User: The target is the transcription termination/antitermination protein NusG from Thermodesulfobacteriota.

Target sequence: MSQKWYGVHTYSGYENKVRLNLTERVKNEKMEDLFGEILIPSETVVELKKGEKKTSSRKFFPGYILIKMELTDETWHIVKETAKVTGFVGGNTPFPIPDEEVNKIARRMEEGAEKPRPKVEFDVGETVRVVDGPFLNFTGVIEDVKPDKGKLRVAVTIFGRSTPVELEFMQVEKC

Starting minibinder: SERRRRILERFRRRFRDDLERFPGFDEDAFREYVERLEDGEDDPEAVAEEVGIPEGATLFYRMMYRLFRQFARQQQ

Co-folded model of the target and the binder:
């Protein structure tokens, strides 16, 4: 059991192409036994655009891919020679990434596919109006943004009093 | 500690390209994050928030911290 996870740098935007080209090369060189899964760390995000729900993919680590592989001179060379690869995490001596960390990333990717997170378009200090939930039509000022969880803390003004409330991105709109 | 500070500096040199490629990476925040977790704080998400790591970056900082731990073991 000698396969470990390694991080590989690519030019930003080329992650999918590198995965495809690498997968093809591995097959052509008959080295499938030395390679496992290739992950592109990303999450599904949801935004309202013109009142319409749209989903897209946002990279956790732009310009990174994760490759499960046995590290040999040959596998190292194949990865390094793939177009738009710039190197390994850890430099010239690739440093393996603990399985626990890769599993955490993979689990977050799976969670994002199940419950896509809203795309972050909000900043602290912005005024928003609540468009869903028990505080419908009240306004407030954003105090904190939690983009990983798709949540905001908003100081909602109710009859002249400001009350901090945790809301989801989809429950508010910018004023 | 002085030993941890030396190991962290060696880590930064070894992983310089990795750290510099991540948009907006804050070396001071990472140093404080590492120091607090190594000092025994048990809530990495709370530490990340307190040192100013954006929530969208927490997975990267956590991964780099875990690589630091693994790297530090190899420095013995």
């Amino acid at each position: 059991m000698s396969q470990k996870w390694y991080g590989v740098h690519t030019y930003s935007g080329y992650e999918n192409k590198v995965r495809l080209n690498l997968t093809e090369r591995v097959k052509n060189e008959k080295m499938e036994d030395l390679f496992g899964e290739i992950l592109i760390p990303s999450e599904t995000v949801v935004e309202l655009k013109k009142g319409e729900k749209k989903t897209s993919s946002r990279k956790f680590f732009p310009g990174y891919i994760l490759i499960k592989m046995e590290l040999t001179d040959e596998t190292w060379h194949i990865v390094k020679e793939t177009a738009k690869v710039t190197g390994f995490v850890g430099g010239n001596t690739p440093f393996p990434i603990p399985d626990e960390e890769v599993n955490k990333i993979a689990r977050r990717m799976e969670e994002g596919a199940e419950k896509p997170r809203p795309k972050v378009e909000f900043d602290v200090g912005e005024t928003v109006r609540v468009v869903d939930g028990p505080f419908l039509n009240f306004t407030g000022v954003i105090e904190d943004v939690k983009p990983d969880k798709g949540k905001l803390r908003v100081a909602v003004t109710i009859f002249g009093r400001s009350t901090p409330v945790e809301l989801e991105f989809m429950q508010v709109e910018k004023c | 500690s002085e030993r941890r500070r030396r190991i962290l500096e060696r880590f930064r040199r070894r992983f310089r390209d990795d750290l510099e490629r991540f948009p907006g990476f804050d070396e001071d925040a990472f140093r404080e994050y590492v120091e607090r977790l190594e000092d025994g704080e048990d809530d990495p998400e709370a530490v990340a928030e307190e040192v100013g790591i954006p929530e969208g970056a927490t997975l990267f900082y956590r991964m780099m911290y875990r690589l630091f731990r693994q790297f530090a073991r190899q420095q013995q």

All structures and binding outcomes here are computed predictions, not measurements.

Suppose the binder carries Q70K. Does it become a poorer binder?

Reply: Yes, a far poorer one is predicted. Binder Q70, on helix 4, rests against target F95 and hydrogen-bonds to the backbone of target P96. With lysine, no reliable bound arrangement emerges, perhaps because a charge suits this nonpolar patch badly. The starting design remains the parent.

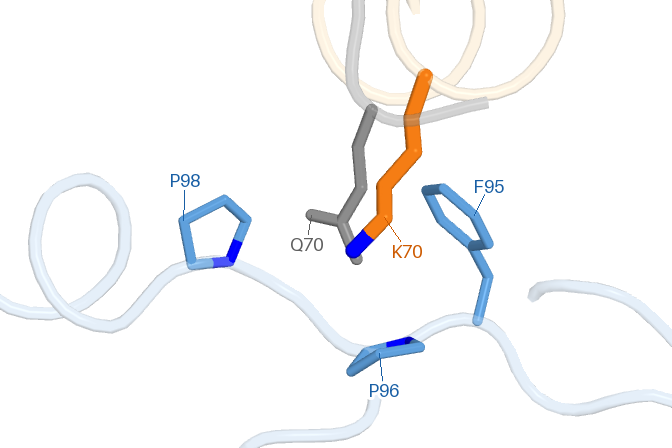
Q70K beside target F95, P96 and P98, with the old side chain gray, the new one orange and target residues blue. Dashes in these pictures mark polar contacts in a single prediction; the text follows the consensus of the predictions, so the two can differ.

User: Does G56R make the binder stickier?

Reply: Yes, it is predicted to be stickier. The glycine on helix 4 only grazes target P147, whereas arginine forms a salt bridge with target E121. That pairing apparently outweighs the like charge of nearby target R58. This candidate becomes the parent.

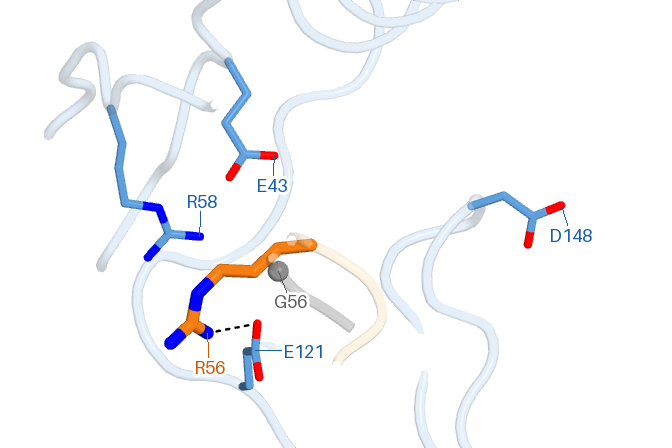
G56R with target E43, R58, E121 and D148.

User: Which way does binding move with M64Y?

Reply: Sharply downward in the prediction, so the parent stays. Binder M64, on helix 4, has no steady partner. Tyrosine hydrogen-bonds to target Y64 and meets target V89, but binder F15 loses V89, and binder L59 and M63 lose target F61. In this parent, the ring may disturb its neighbors' packing.

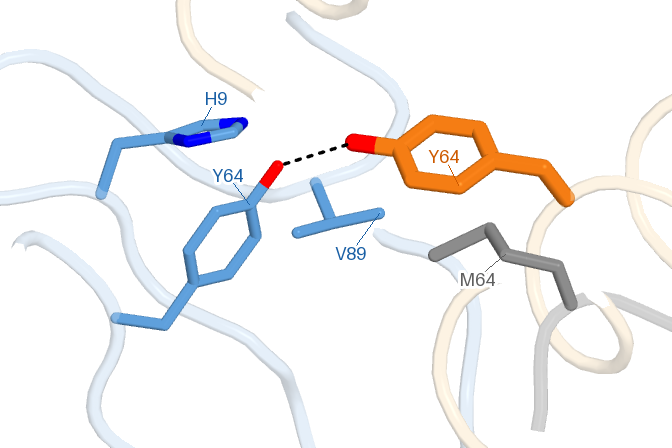
Binder M64Y with target H9, Y64 and V89.

User: What's the verdict on L67M?

Reply: Favorable: stronger predicted binding, and the mutation is kept. This helix 4 leucine touches target F95 and I97, while methionine touches only F95. The contacts don't explain the gain, though a flexible side chain may fit the ring more comfortably.

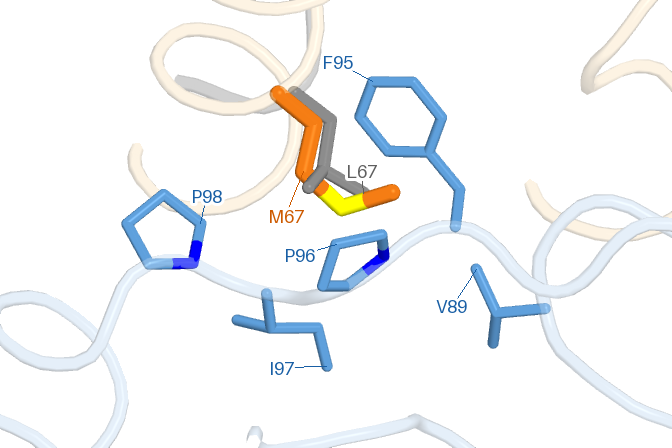
L67M among target V89, F95 and I97.

User: Suppose P23N and R66I are both present. Is the binder poorer?

Reply: Yes, much poorer as modelled, and neither is kept. Binder P23, in a loop, lies against target P62, a contact asparagine loses. On helix 4, isoleucine still touches target E101 but gives up arginine's salt bridges to target E100 and E101. The binder also shifts on the target. Either mutation could be responsible.

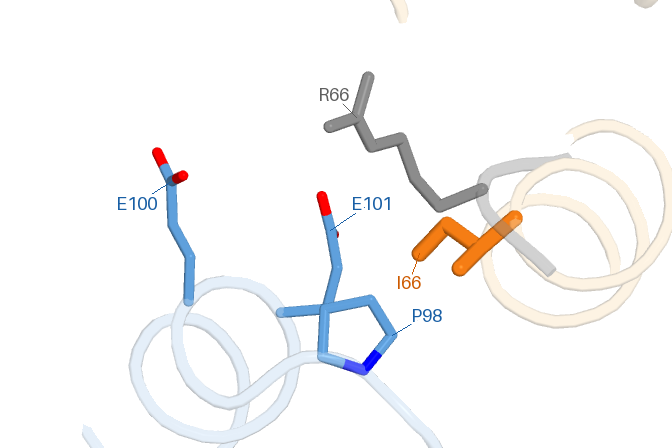
R66I near target P98, E100 and E101.

User: Do M63R and Q70F together make it stickier?

Reply: No, far less sticky by prediction, so the parent stands. In the parent, binder M63 sits against target F61 and I97, and binder Q70 against target F95 and P98. The candidate cannot be placed with confidence. Burying arginine among hydrophobic residues is a plausible cause, but the two effects aren't separated.

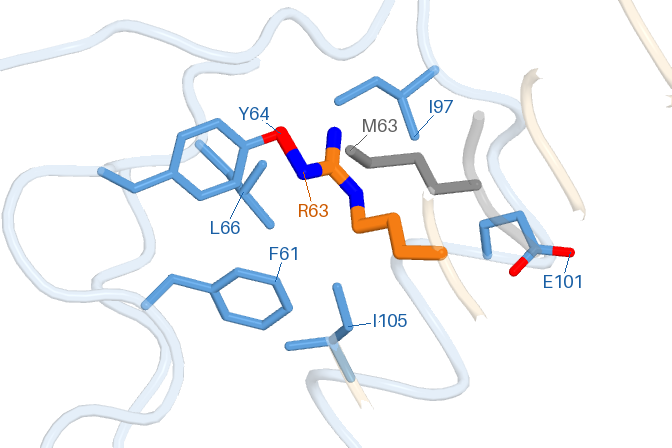
M63R amid target F61, Y64, I97 and I105.

User: In which direction does F22L take binding?

Reply: Downward: predicted binding deteriorates, and phenylalanine stays. This binder loop residue reaches target F61, whereas leucine finds no lasting contact, and binder P23 loses target P62. New contacts from binder R21 and M67 apparently don't make up for the looser loop.

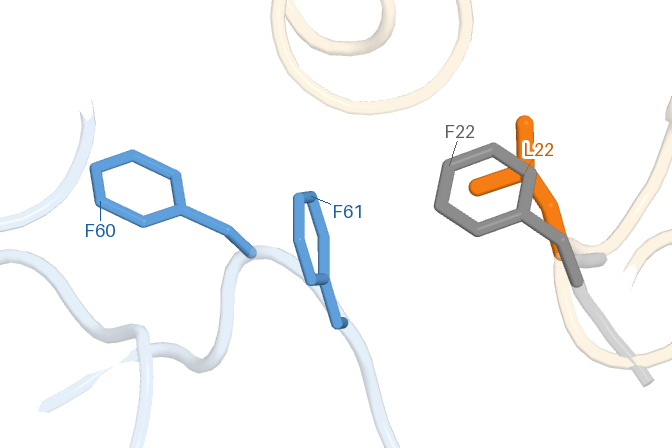
F22L beside target F60 and F61.

User: How does binder F60A fare?

Reply: Very unfavorably, with much weaker binding expected, so it is dropped. The helix 4 phenylalanine lies against target F61 and Y64, and alanine keeps only F61. Binder F22 and L59 lose target F61 too, suggesting that the large ring supports a whole hydrophobic cluster.

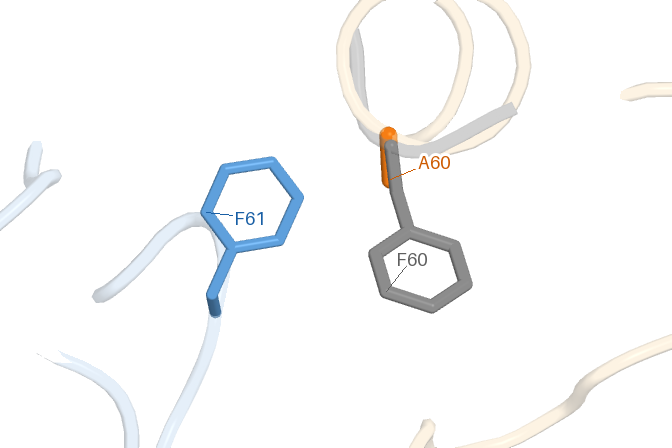
Binder F60A near target F61, with the old binder overlaid on the new pose.

User: Would E55W make it a poorer binder?

Reply: Yes, poorer in the prediction, and the parent is unchanged. Binder E55, on helix 4, only brushes target R108. Tryptophan packs against that arginine, but the binder shifts, and its R14 loses hydrogen bonds to the backbone of target G90 and T93. Added bulk here seems to cost contacts on helix 1.

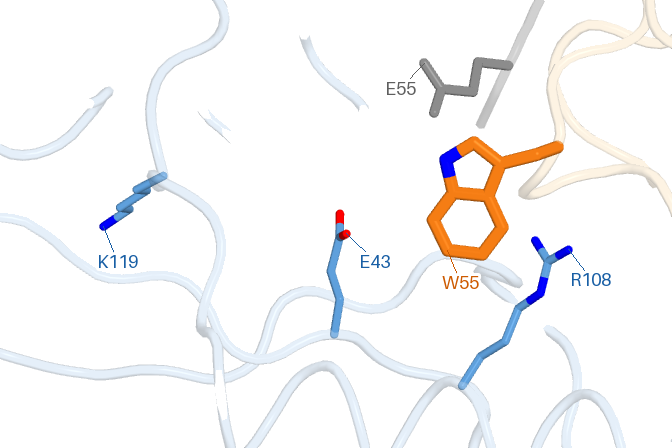
E55W with target E43, R108 and K119.

User: Is it stickier with R62K and R66E?

Reply: No, it is computed to be far less sticky, and both are discarded. On helix 4, K62 preserves the salt bridge to target E101. Binder E66 touches target F95 but loses arginine's bridges to target E100 and E101. Reversing the charge beside those acids probably hurts, although this pair doesn't isolate it.

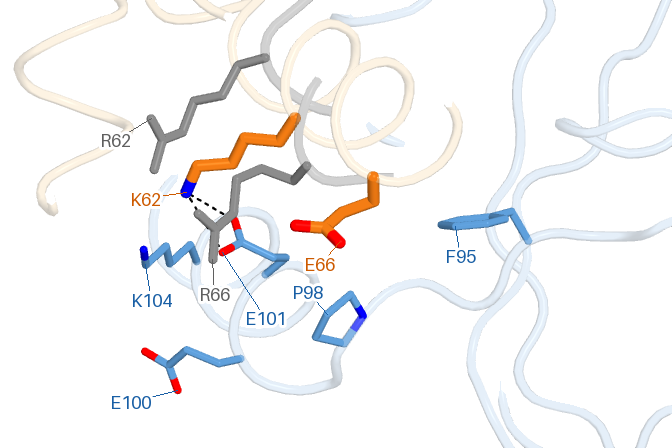
R62K and R66E with target F95, E100, E101 and K104.

User: For R21K with L59F, which way does binding go?

Reply: Steeply downward, by prediction, so neither carries forward. On helix 1, lysine keeps contact with target H9 but loses arginine's hydrogen bond to target T86. On helix 4, phenylalanine retains target F61 and I105 while trading target F60 and R108 for L66, I97 and E101. Binder R14 also loses its hydrogen bonds to the target backbone. Neither mutation can be blamed alone.

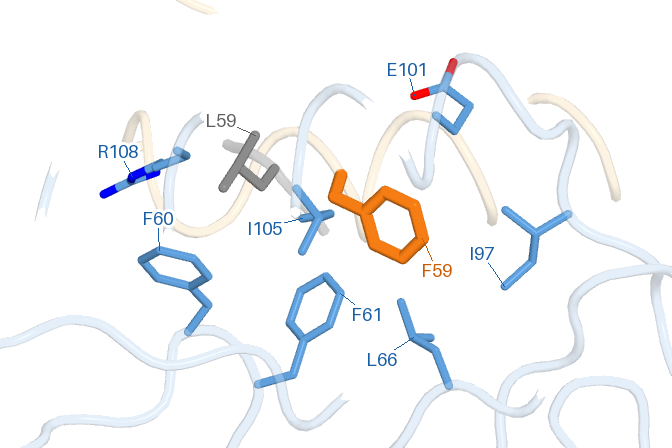
L59F among target F61, L66, I97, E101 and I105.

User: What's the binding verdict on Q70L?

Reply: Favorable: modelled binding strengthens, making this the new parent. Glutamine here touches target F95 and P98, and leucine only F95. A nonpolar side chain plausibly suits that aromatic surface better than an amide does.

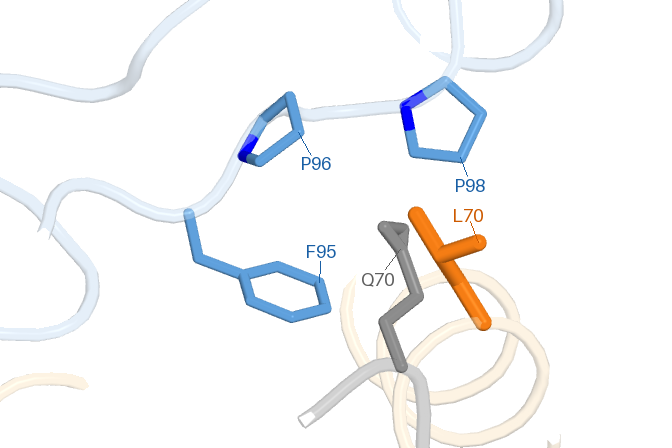
Q70L beside target F95, P96 and P98.

User: Suppose P44L and M64Y come together. Does binding suffer?

Reply: No, it is predicted to improve, and both join the parent. Binder position 44, on helix 3, has no steady target contact before or after. Binder M64 only skims target Y64, while tyrosine hydrogen-bonds to it and packs against it and target V89. Binder F22 gains target P62, and binder M67 gains target I97.

M64Y alone is strongly unfavorable in the earlier parent, so context seems to matter. P44L, L67M or Q70L might help accommodate the ring, but the credit can't be assigned.

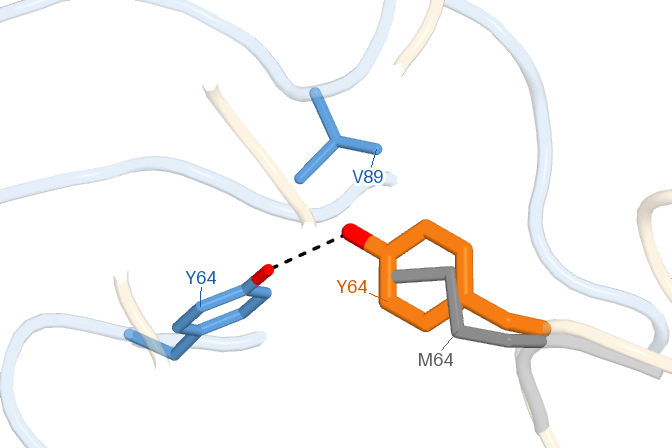
Binder M64Y with target Y64 and V89.

User: Does L70Q make this parent stickier?

Reply: No, far less sticky in the prediction, so leucine stays. Glutamine still touches target F95, but binder F15 loses target V89 and F95, and binder R14 loses its hydrogen bond to target T93. Leucine may help hold the surrounding packing together.

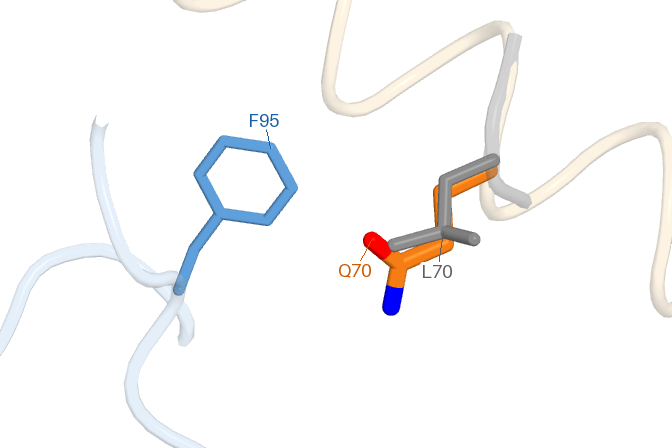
L70Q at target F95, with the old binder overlaid on the new pose.

User: Where does binder F60V send binding?

Reply: Far downward, as computed, and phenylalanine is retained. Like alanine, valine touches target F61 but not target Y64. Binder Y64 also loses target V89, and binder M67 loses target I97. Hydrophobicity without the ring's reach appears insufficient.

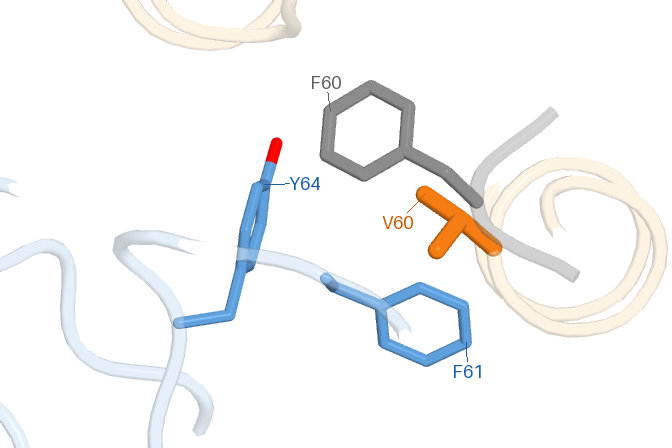
Binder F60V with target F61 and Y64.

User: And the verdict on F71Y?

Reply: Indifferent: no real change in predicted binding, so the parent stays. Either ring on helix 4 rests against target F95, and the hydroxyl makes no new bond to the target. Extra packing by binder E55 and R56 brings no evident benefit.

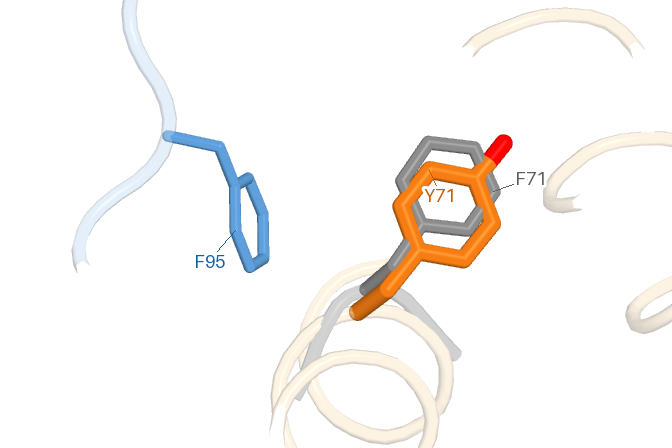
F71Y beside target F95.

User: Suppose E45D is present. Is the binder poorer?

Reply: No, it is expected to be about as good, and the mutation isn't adopted. Neither acid at this helix 3 position steadily contacts the target, so shortening it plausibly matters little, even though binder R66 gains a salt bridge to target E100.

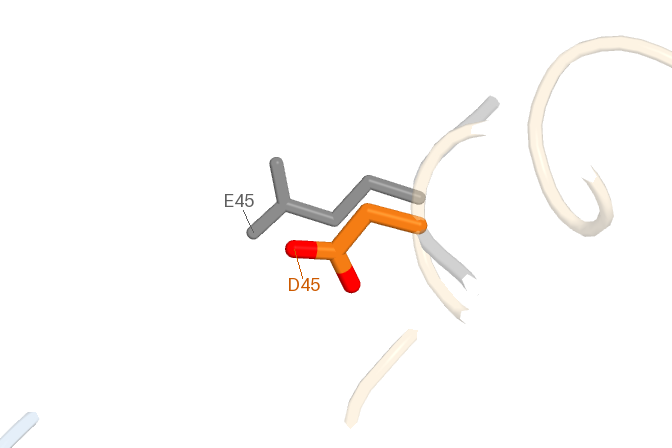
E45D, with no target residue close enough to draw.

User: Which design is best overall, and what does this target want?

Reply: The best carries P44L, G56R, M64Y, L67M and Q70L. It is predicted to bind far better than the start, with a confidently modelled interface.

Final sequence: SERRRRILERFRRRFRDDLERFPGFDEDAFREYVERLEDGEDDLEAVAEEVGIPERATLFYRMYYRMFRLFARQQQ

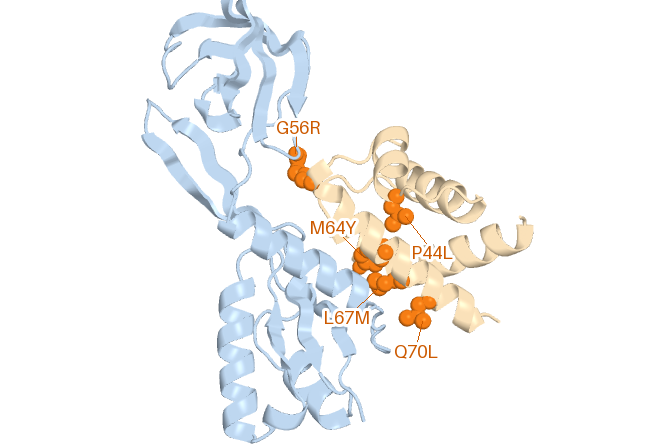
The final complex, with the target pale blue, the binder pale orange and side chains that differ from the start as orange spheres.

The predictions favor a hydrophobic face on helix 4. Binder L59, F60 and M63 gather around target F61, with a large ring preferred at 60. Binder M67, L70 and F71 join F15 of helix 1 around target F95. Leucine beats glutamine at 70, and tyrosine serves about as well at 71. Tyrosine at binder 64 bonds to target Y64, but appears in an improved design only alongside other mutations.

Polar contacts surround this core. Binder R14, D18 and R21 hydrogen-bond to target T93, H9 and T86, respectively. Binder R56 pairs with target E121, and binder R62 and R66 with target E101. In the binder loop, F22 and P23 cover target P62.

The predictions disfavor smaller side chains at binder 22 or 60, tryptophan at 55 and lysine at 70. Less certainly, since the evidence comes from paired mutations, they also argue against a charge at 63, extra bulk at 59 and giving up arginine at 66.